# An Acidic Loop and Its Neighboring Helix: Reshaping an Antibody Interface Swap by Swap

The surface covered by this binder is a loop rich in acidic side chains, together with the start of the helix that follows it. Acids dominate, but tryptophan, proline, valine, alanine and glycine lie among them, so the patch offers both negative charge and greasy surface. It belongs to a DUF7848 domain-containing protein from Streptomyces, and the sequence below may be only one domain of it. The binder is an antibody Fv, made of a heavy variable domain (VH) and a light variable domain (VL).

Every structure and every outcome here was computed by a prediction model; none has been tested at the bench.

Target sequence: MRALLRHVVWRLGLASPVADLYAECVVCGERSPVVHDRDVEDGPEDWCIAHSGGHPSHRAFRAFVVSAWRTEPDDTVGDPSATG

Starting design, VH and VL: VH: QVHLVQSGAEVKKPGASVKVSCKASGYDFTERPIHWVRQAPGQRLEWMGWIWPSQGLPRYSQKFQDRVTITRDTSASTAYMELSSLRSEDTAVYYCALYDHKPGKGLKMIWGQGTMVTVSS VL: DIVMTQSPDSLAVSLGERATINCKSSQNLFSSLKGKNRLAWYQQKPGQPPKLLFYWASTRASGVPDRFSGSGSGTDFTLTISSLQAEDVAVYYCHQSLNLPRTFGGGTKVEIK

This is the structural model for those sequences.
């Protein structure tokens, strides 16, 4: 531990308002196109079905939801020793 | 904007083949499957198949499995549907189509303008 | 294949009156992964490609007037036009996107009485 704690409050928030949604074939590693809404037609689920149709031994997939997060220091803290 | 532009009308003899093109623009061509749907005069819409351009592997309705070939050229952003051993009952308008998805804007179906294929002696 | 059956085949309705179109599927259209019934409605006017009205049974597509409504679940679905307008004269199709091949209903022709 270098210095004692400073009077900075950290917040965690979204770096992006949307998540990336996609699927990946466990057998070959191929990925579906990315969508940014679960409520779509021809999404990652339909891609998986198409993928197995062309590769009948490829039946296992992983589904991904990727969120981007970011921390921010709180510049409104009233401690005189804090700097934003 | 997403656009699909199809090749022009064709007149064919029985036993011939036809290849209809569908050029896409306004989005990343590999991101969405292209559907092929036909409609004979006075008849219902009939799904023929689709292709996911990223994989290049098509799926077909069983009815057309033996006669249809769906392909794509990623560098030209173009999908193709070829129907062989044509018969008079293949006279129809052939459409390509895709779903356009934008966050917060809902779902829209984008259709090509249609390609009339007439099969006659 | 999932068979889509529409009724009636044709329908004549006076301007401003209600039009009701029914669609039955041979299989339940509910997708557990989506949490939705994968049923769509299309409107088609002569010489034009179809226009999407509703998807997932009751979700309105962009630009569709409020007089249209979609309802139903499982195997039974309804498209309703609460007050028919002249521009609503068309053939209406239901469509399932649950399984391959995708399939359409036989259509319902709506006319002004």
């Amino acid at each position: 531990m270098r210095a004692l704690l400073r009077h900075v409050v950290w917040r965690l928030g979204l770096a992006s308002p949307v998540a990336d949604l996609y699927a990946e074939c466990v057998v070959c590693g191929e990925r579906s196109p990315v969508v940014h809404d679960r409520d779509v037609e021809d999404g990652p689920e339909d891609w998986c079905i198409a993928h197995s149709g062309g590769h009948p031994s490829h039946r296992a997939f992983r589904a991904f939801v990727v969120s981007a997060w970011r921390t921010e220091p709180d510049d409104t803290v009233g401690d005189p020793s804090a700097t934003g | 904007q997403v656009h699909l532009v199809q090749s022009g009308a064709e007149v064919k003899k029985p036993g011939a083949s036809v290849k209809v093109s569908c050029k896409a623009s306004g989005y990343d061509f590999t991101e969405r499957p292209i559907h092929w749907v036909r409609q004979a005069p006075g008849q219902r819409l009939e799904w023929m198949g689709w292709i996911w351009p990223s994989q290049g592997l098509p799926r077909y309705s069983q009815k057309f499995q033996d006669r249809v070939t769906i392909t794509r050229d990623t560098s030209a952003s173009t999908a193709y549907m070829e129907l062989s051993s044509l018969r008079s009952e293949d006279t129809a308008v052939y459409y390509c189509a895709l779903y356009d998805h934008k966050p917060g804007k809902g779902l829209k179906m984008i259709w090509g303008q249609g390609t009339m294929v007439t099969v006659s002696s | 294949d999932i068979v889509m059956t529409q009724s009636p085949d044709s329908l004549a309705v006076s301007l401003g009156e209600r039009a009701t179109i029914n669609c039955k599927s041979s299989q339940n259209l509910f997708s557990s992964l989506k949490g939705k019934n994968r049923l769509a409605w299309y409107q088609q006017k002569p010489g034009q490609p179809p226009k999407l009205l509703f998807y997932w049974a009751s979700t309105r597509a962009s630009g569709v007037p409020d007089r249209f409504s979609g309802s139903g679940s499982g195997t039974d679905f309804t498209l309703t036009i609460s007050s028919l307008q002249a521009e609503d004269v068309a053939v209406y199709y239901c469509h399932q996107s649950l399984n391959l091949p995708r399939t359409f209903g036989g259509g319902t022709k709506v006319e002004i009485k």

Residues are numbered sequentially along each chain, not by an antibody scheme.

In the starting model, VH supplied much of the nonpolar and aromatic contact. W52 lay across target P33, D42, D46, W47 and A50, while P33 and Y99 rested against target D42, which H35 also hydrogen-bonded. VL supplied much of the positive charge: K34 paired with target E45, R38 with target E41 and D46, and R102 with target D42 and D46.

At each step, swaps were made on the best design so far, called the parent.

## Step 1: VH W50->L and VH Y99->G

VH W50, in CDR-H2, sat loosely near target D42, D46 and A50. VH Y99, in CDR-H3, rested against target E41 and D42. This step made the swaps W50->L and Y99->G.

Together they appeared to impair predicted binding to the target, so the parent stayed as it was. Neither new residue kept a lasting contact with the target. VH W52 also lost its hold on target A50, although VH R59 reached that residue instead. Two aromatic rings had been removed, and the likely cost was buried surface, though the pair cannot show which loss mattered more.

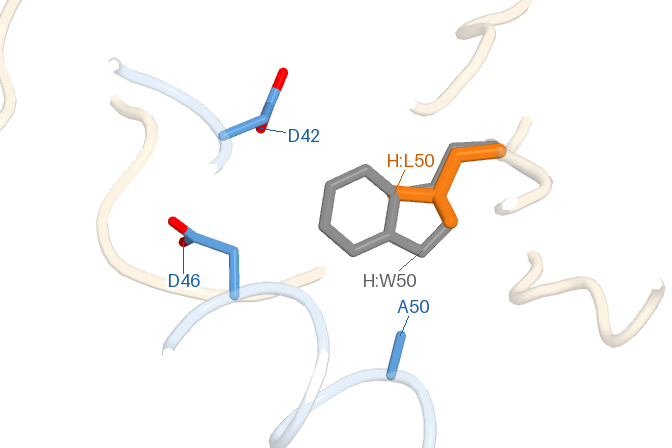
Close-up of VH W50->L, with the old side chain in gray, the new one in orange and target residues D42, D46 and A50 in blue. Each close-up shows one of several predicted models, with close polar atoms joined by dashes; the description keeps to bonds found in a majority of the models.

## Step 2: VH S54->Y and VH Y99->R

VH S54, in CDR-H2, hovered near target E30, P33 and W47. VH Y99 still lay against target E41 and D42. The swaps were S54->Y and Y99->R.

With both in place, the binder likely ranked below the parent in predicted binding, and the parent was kept. R99 formed a salt bridge with target D42 but no longer touched target E41. Y54 sat only loosely by target R31 and P33, and VH Q55 exchanged its contacts with target H51 for a hydrogen bond to target W47. The new charge pairing evidently did not make up for what changed elsewhere, perhaps including the lost aromatic ring.

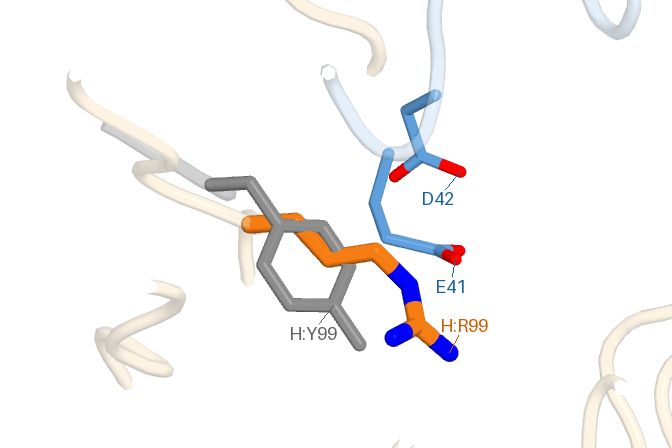
Close-up of VH Y99->R, with target residues E41 and D42.

## Step 3: VH P33->L and VH L107->G

VH P33, in CDR-H1, rested against target D42. VH L107, in CDR-H3, covered part of target E41. The swaps were P33->L and L107->G.

Once they were introduced, the modelled interaction between binder and target weakened, and the parent was retained. L33 still touched target D42, but G107 touched nothing on the target. VH W52 also lost target D42, D46 and A50, while VH Y99 and H101 picked up target V40 and D39. Glycine has no side chain with which to cover E41, which may explain part of the loss. The share due to L33 stays unknown.

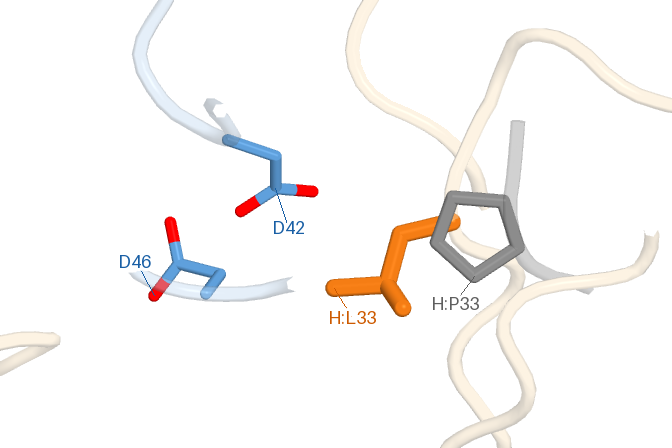
Close-up of VH P33->L, with target residues D42 and D46.

## Step 4: VH E31->D and VL S97->P

VH E31, in CDR-H1, lay loosely by target P33. VL S97, in CDR-L3, hydrogen-bonded target E41. The swaps were E31->D and S97->P.

Applied to this binder, the pair was predicted to be about neutral for binding the target, and the parent was not replaced. D31 kept the same loose position. P97 gave up the hydrogen bond and merely sat near target E41 and D46. Proline's side chain cannot hydrogen-bond, so the near-tie suggests that the serine's bond was worth little here, unless the other swap masked its loss.

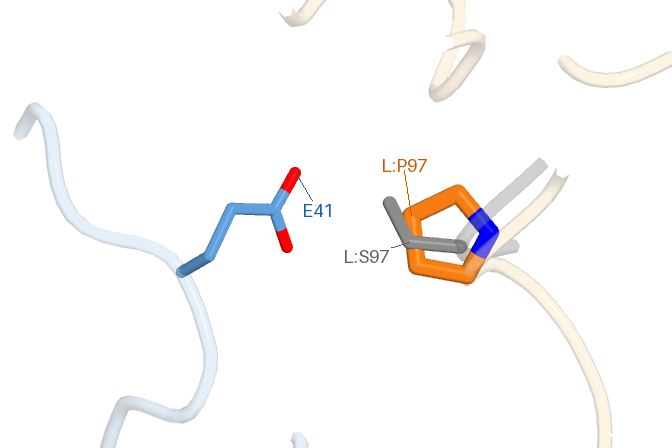
Close-up of VL S97->P, with target residue E41.

## Step 5: VH W52->R and VH L57->H

VH W52, in CDR-H2, spanned target P33, D42, D46, W47 and A50. VH L57, in the same loop, touched target G54. The swaps were W52->R and L57->H.

Together they appeared to impair predicted binding, and the parent stayed. R52 hydrogen-bonded the backbone of target D42 and G43 and kept contact with target W47, but the rest of the tryptophan's coverage was gone. H57 lay only loosely near target E30, and VH Q55 lost target H51. Arginine's charge suits an acidic patch, yet it probably could not replace a broad aromatic surface.

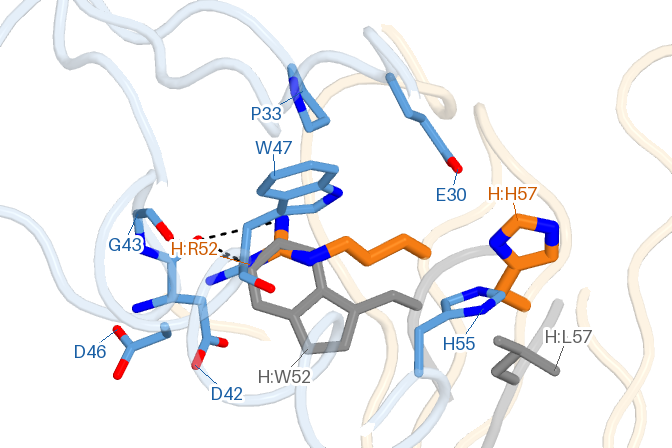
Close-up of VH W52->R and VH L57->H, with target residues E30, P33, D42, G43, D46, W47 and H55.

## Step 6: VH S54->M and VH L107->Q

VH S54 was still in loose reach of target E30, P33 and W47, and VH L107 still rested on target E41. The swaps were S54->M and L107->Q.

With them, the binder likely ranked above the parent in predicted binding, so this design became the new parent. Q107 touched target V40 and E41 and hydrogen-bonded the backbone of E41. M54 stayed loosely placed, near target R31 and P33. VH Q55 moved its hydrogen bond from target H51 to target W47, and VH L57 lost target G54. The clearest gain was at 107, where a polar side chain could bond in a way leucine could not, but the pair was never separated.

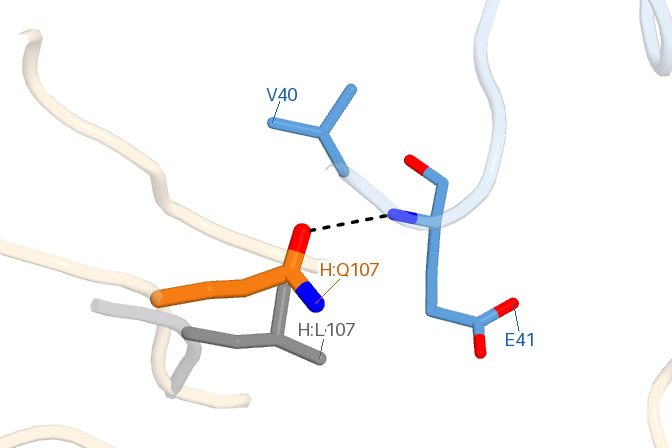
Close-up of VH L107->Q, with target residues V40 and E41.

## Step 7: VL L33->Y and VL K36->Y

VL L33, in CDR-L1, touched target E45. VL K36, in the same loop, formed a salt bridge with target D39 in this parent. The swaps were L33->Y and K36->Y.

Once both were introduced, the predicted interaction weakened, and the parent was kept. Y33 touched target I49 as well as E45. Y36 stayed on target D39 through contact and a hydrogen bond, but without the charge pairing. VL K34 also lost its hydrogen bond to the backbone of target R38. Giving up a positive charge beside an acid is the likeliest cost, though Y33 may have contributed.

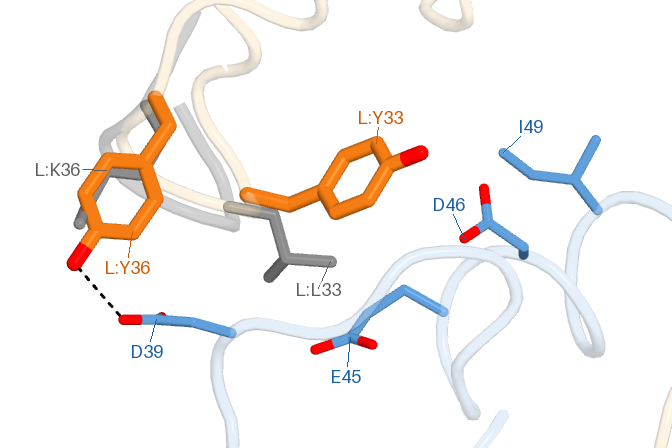
Close-up of VL L33->Y and VL K36->Y, with target residues D39, E45, D46 and I49.

## Step 8: VH P33->E and VH Y99->F

VH P33 rested against target D42, and VH Y99 against target E41 and D42. The swaps were P33->E and Y99->F.

This combination was predicted to be strongly detrimental to binding the target, and the parent was unchanged. The model could not place the complex reliably, so the new contacts cannot be read. A negative glutamate beside target D42 would be expected to repel it, which may account for much of the drop.

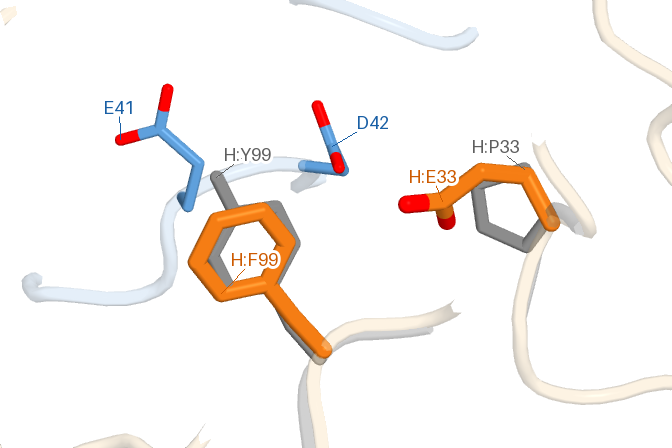
Close-up of VH Y99->F and VH P33->E, with target residues E41 and D42.

## Step 9: VH P33->Y and VL R102->H

VH P33 was again in contact with target D42. VL R102, in CDR-L3, formed a salt bridge with target D46. The swaps were P33->Y and R102->H.

They appeared to impair predicted binding severely, and the parent remained. Y33 still touched target D42, but H102 held nothing on the target. VH W52 lost target D42 and D46, and VH W50 lost target A50. Histidine carries positive charge less reliably than arginine, so the missing salt bridge is a plausible cause. The bulk of Y33 may also have disturbed its neighbors.

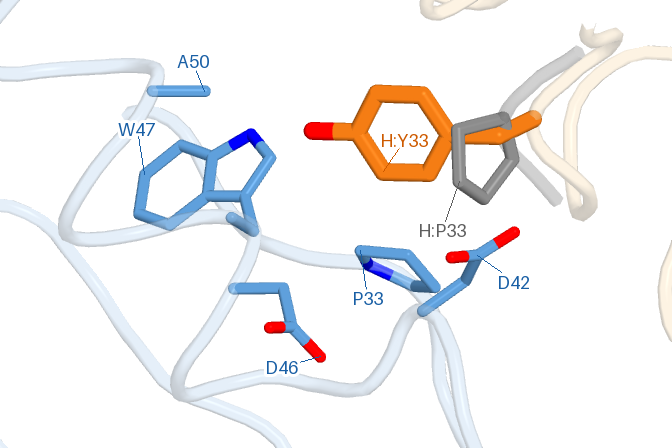
Close-up of VH P33->Y, with target residues P33, D42, D46, W47 and A50.

## Step 10: VH E31->A and VL R102->E

VH E31 lay loosely by target P33, and VL R102 paired with target D46. The swaps were E31->A and R102->E.

With these, the binder likely ranked below the parent in predicted binding, and the parent was kept. A31 held the same loose position. E102 placed a negative charge close to target D42, replacing attraction with probable repulsion.

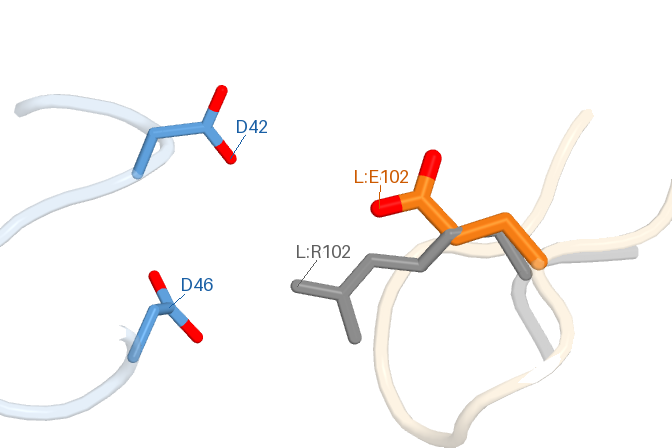
Close-up of VL R102->E, with target residues D42 and D46.

## Step 11: VH L57->I and VH Y99->D

VH L57 now sat loosely near target A50 and H51, and VH Y99 still covered target E41 and D42. The swaps were L57->I and Y99->D.

Once they were introduced, the modelled interaction weakened, and the parent stayed. D99 touched target E41 and hydrogen-bonded its backbone, but lost D42. I57 remained loosely placed. VH Q107 let go of target V40 and now bonded E41 itself rather than its backbone. An added negative charge among acids probably hurt, despite the new hydrogen bond.

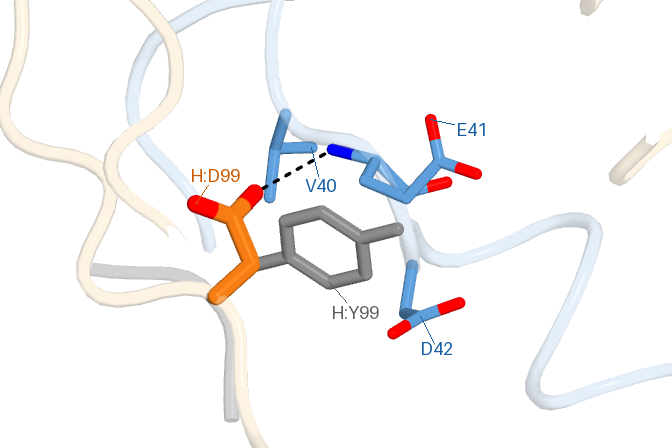
Close-up of VH Y99->D, with target residues V40, E41 and D42.

## Step 12: VH E31->D and VH R59->E

VH E31 was still loosely beside target P33. VH R59, in CDR-H2, touched target G53. The swaps were E31->D and R59->E.

Applied to this binder, the pair was predicted to be beneficial for binding the target, and it was carried forward as the new parent. D31 behaved as E31 had. E59 kept target G53 and added contact with target A50. That small gain hardly explains the result, and the swaps were not tested apart.

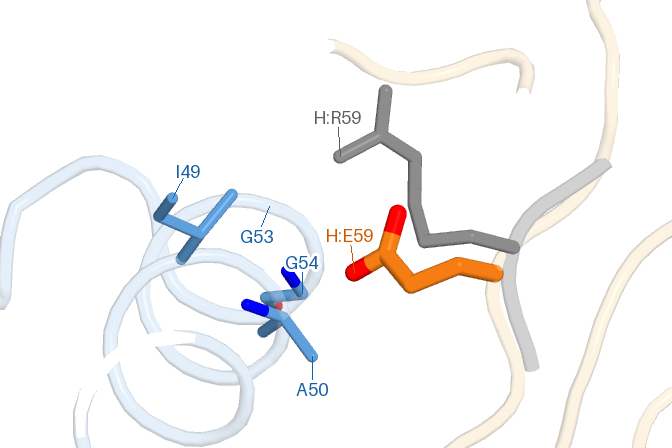
Close-up of VH R59->E, with target residues I49, A50, G53 and G54.

## Step 13: VH T30->L and VL W56->N

VH T30, in CDR-H1, lay loosely near target P33. VL W56, in CDR-L2, covered target D39, V40 and E41. The swaps were T30->L and W56->N.

Together they appeared to have almost no effect on predicted binding, so the parent was not replaced. L30 stayed loosely placed, and VH M54 lost its contact with target P33. N56 lost the tryptophan's broad coverage but hydrogen-bonded the backbone of target D39. A polar bond may have offset the lost aromatic surface.

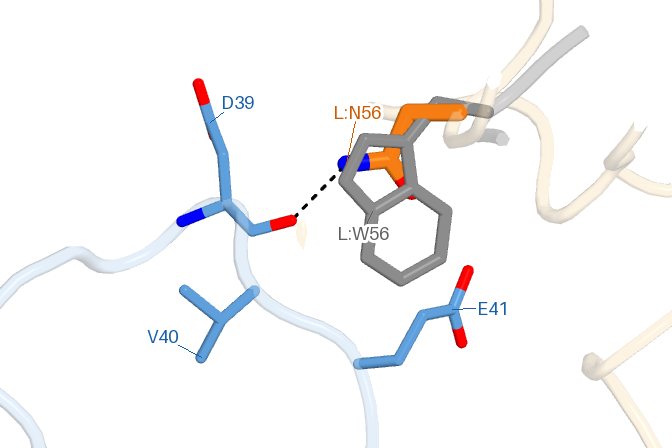
Close-up of VL W56->N, with target residues D39, V40 and E41.

## Step 14: VH H101->Y and VL L98->N

VH H101, in CDR-H3, touched target V40. VL L98, in CDR-L3, had no lasting contact with the target. The swaps were H101->Y and L98->N.

With them, the binder likely ranked above the parent in predicted binding, and this design became the new parent. Y101 reached target V35, H36, D37 and V40 and hydrogen-bonded the backbone of H36. VH R32 gained hydrogen bonds to the backbone of target E41 and D42, and the backbone of VH G104 bonded target D37. N98 still touched nothing. The larger aromatic side chain is the likelier source of the gain, though L98->N was not tested alone.

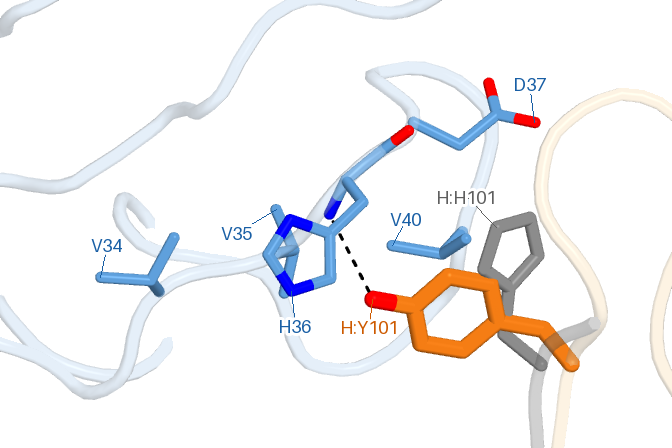
Close-up of VH H101->Y, with target residues V34, V35, H36, D37 and V40.

## Step 15: VH P33->I and VH Y99->F

VH P33 rested against target D42, and VH Y99 against target E41 and D42. The swaps were P33->I and Y99->F.

Once they were introduced, the predicted interaction weakened sharply, and the parent was kept. Both new residues still touched the same target residues as before. However, VH R32 lost its hydrogen bonds to the backbone of target E41 and D42, and VH W52 lost target A50. Those losses may contribute, but the contacts do not fully explain so large a drop.

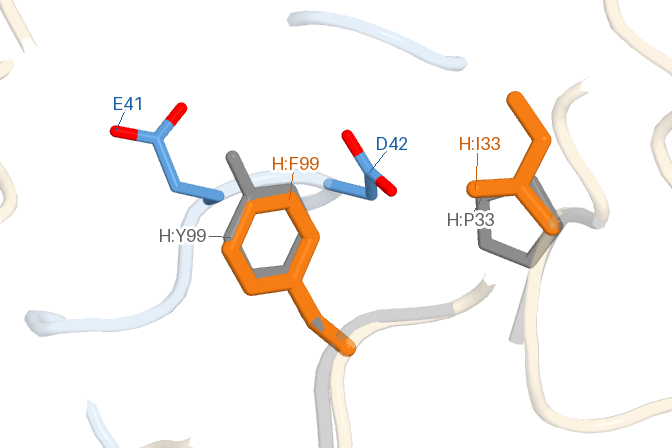
Close-up of VH Y99->F and VH P33->I, with target residues E41 and D42.

## Step 16: VH W50->Q and VH G104->A

VH W50 sat loosely near target D42, D46 and A50, and the backbone of VH G104 hydrogen-bonded target D37. The swaps were W50->Q and G104->A.

This pair was predicted to be detrimental to binding the target, and the parent stood. Q50 remained loosely near target A50 only, while A104 lost the bond to target D37. VH R32 lost its backbone hydrogen bonds, and VH Y101 lost target V35. VL R38 and W56 gained hydrogen bonds to the target backbone, evidently without restoring the balance. Less aromatic surface at 50 may have hurt, but the share of each swap is unresolved.

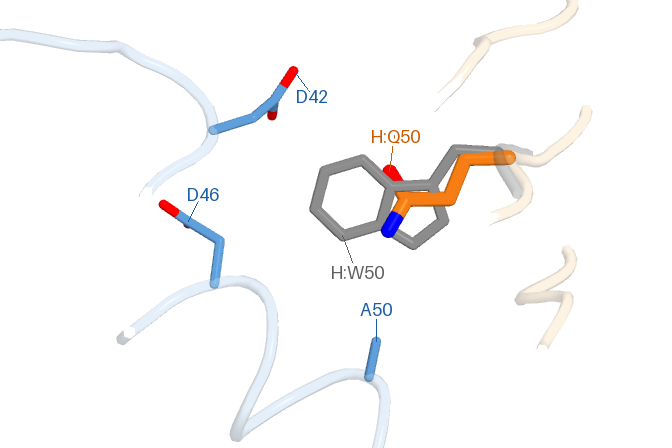
Close-up of VH W50->Q, with target residues D42, D46 and A50.

## The design that came through

The best design was the parent from step 14. It carried VH E31->D, S54->M, R59->E, H101->Y and L107->Q, with VL L98->N. The model ranked it far above the starting design and was confident in its interface.

Final design, VH and VL: VH: QVHLVQSGAEVKKPGASVKVSCKASGYDFTDRPIHWVRQAPGQRLEWMGWIWPMQGLPEYSQKFQDRVTITRDTSASTAYMELSSLRSEDTAVYYCALYDYKPGKGQKMIWGQGTMVTVSS VL: DIVMTQSPDSLAVSLGERATINCKSSQNLFSSLKGKNRLAWYQQKPGQPPKLLFYWASTRASGVPDRFSGSGSGTDFTLTISSLQAEDVAVYYCHQSNNLPRTFGGGTKVEIK

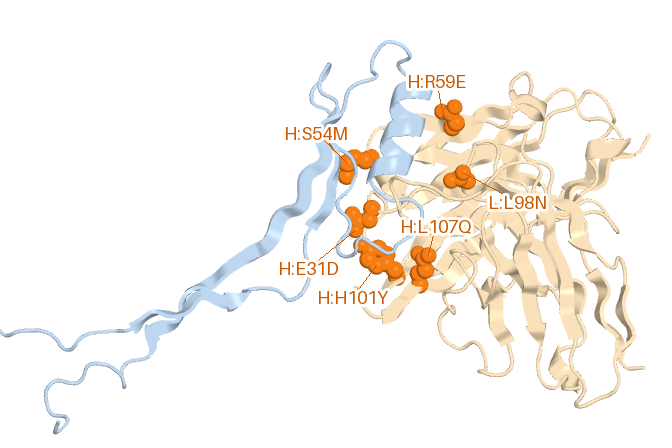
The whole final complex, with the target in pale blue, the binder in pale orange and the side chains that differ from the start as orange spheres.

## What this target wants from a binder

The predictions favor broad aromatic surface from VH over the acidic loop and the start of the helix. W52 covers the most varied ground, and its one replacement, arginine, came with a loss. W50 and Y99 also seem best left aromatic, and at 99 even phenylalanine appeared only in losing pairs. P33 is best kept, since leucine, glutamate, tyrosine and isoleucine all accompanied losses. Every one of these swaps had a partner, so the individual costs remain uncertain.

Positive charge is favored from VL, where K34, K36, R38 and R102 can face the target's acids. Losing it at 36 or 102 went with weaker predictions, and new negative charge near target D42 looks especially unwise. Acid is not barred everywhere, though: glutamate at VH 59, beside target G53, was part of an improvement.

In CDR-H3, the predictions favor a polar side chain at 107 that can bond the backbone of target E41, and a large aromatic at 101 that can reach target V35 through V40. VL S97 and W56 look more tolerant, since replacing them came out nearly even, again with partners that may have masked an effect.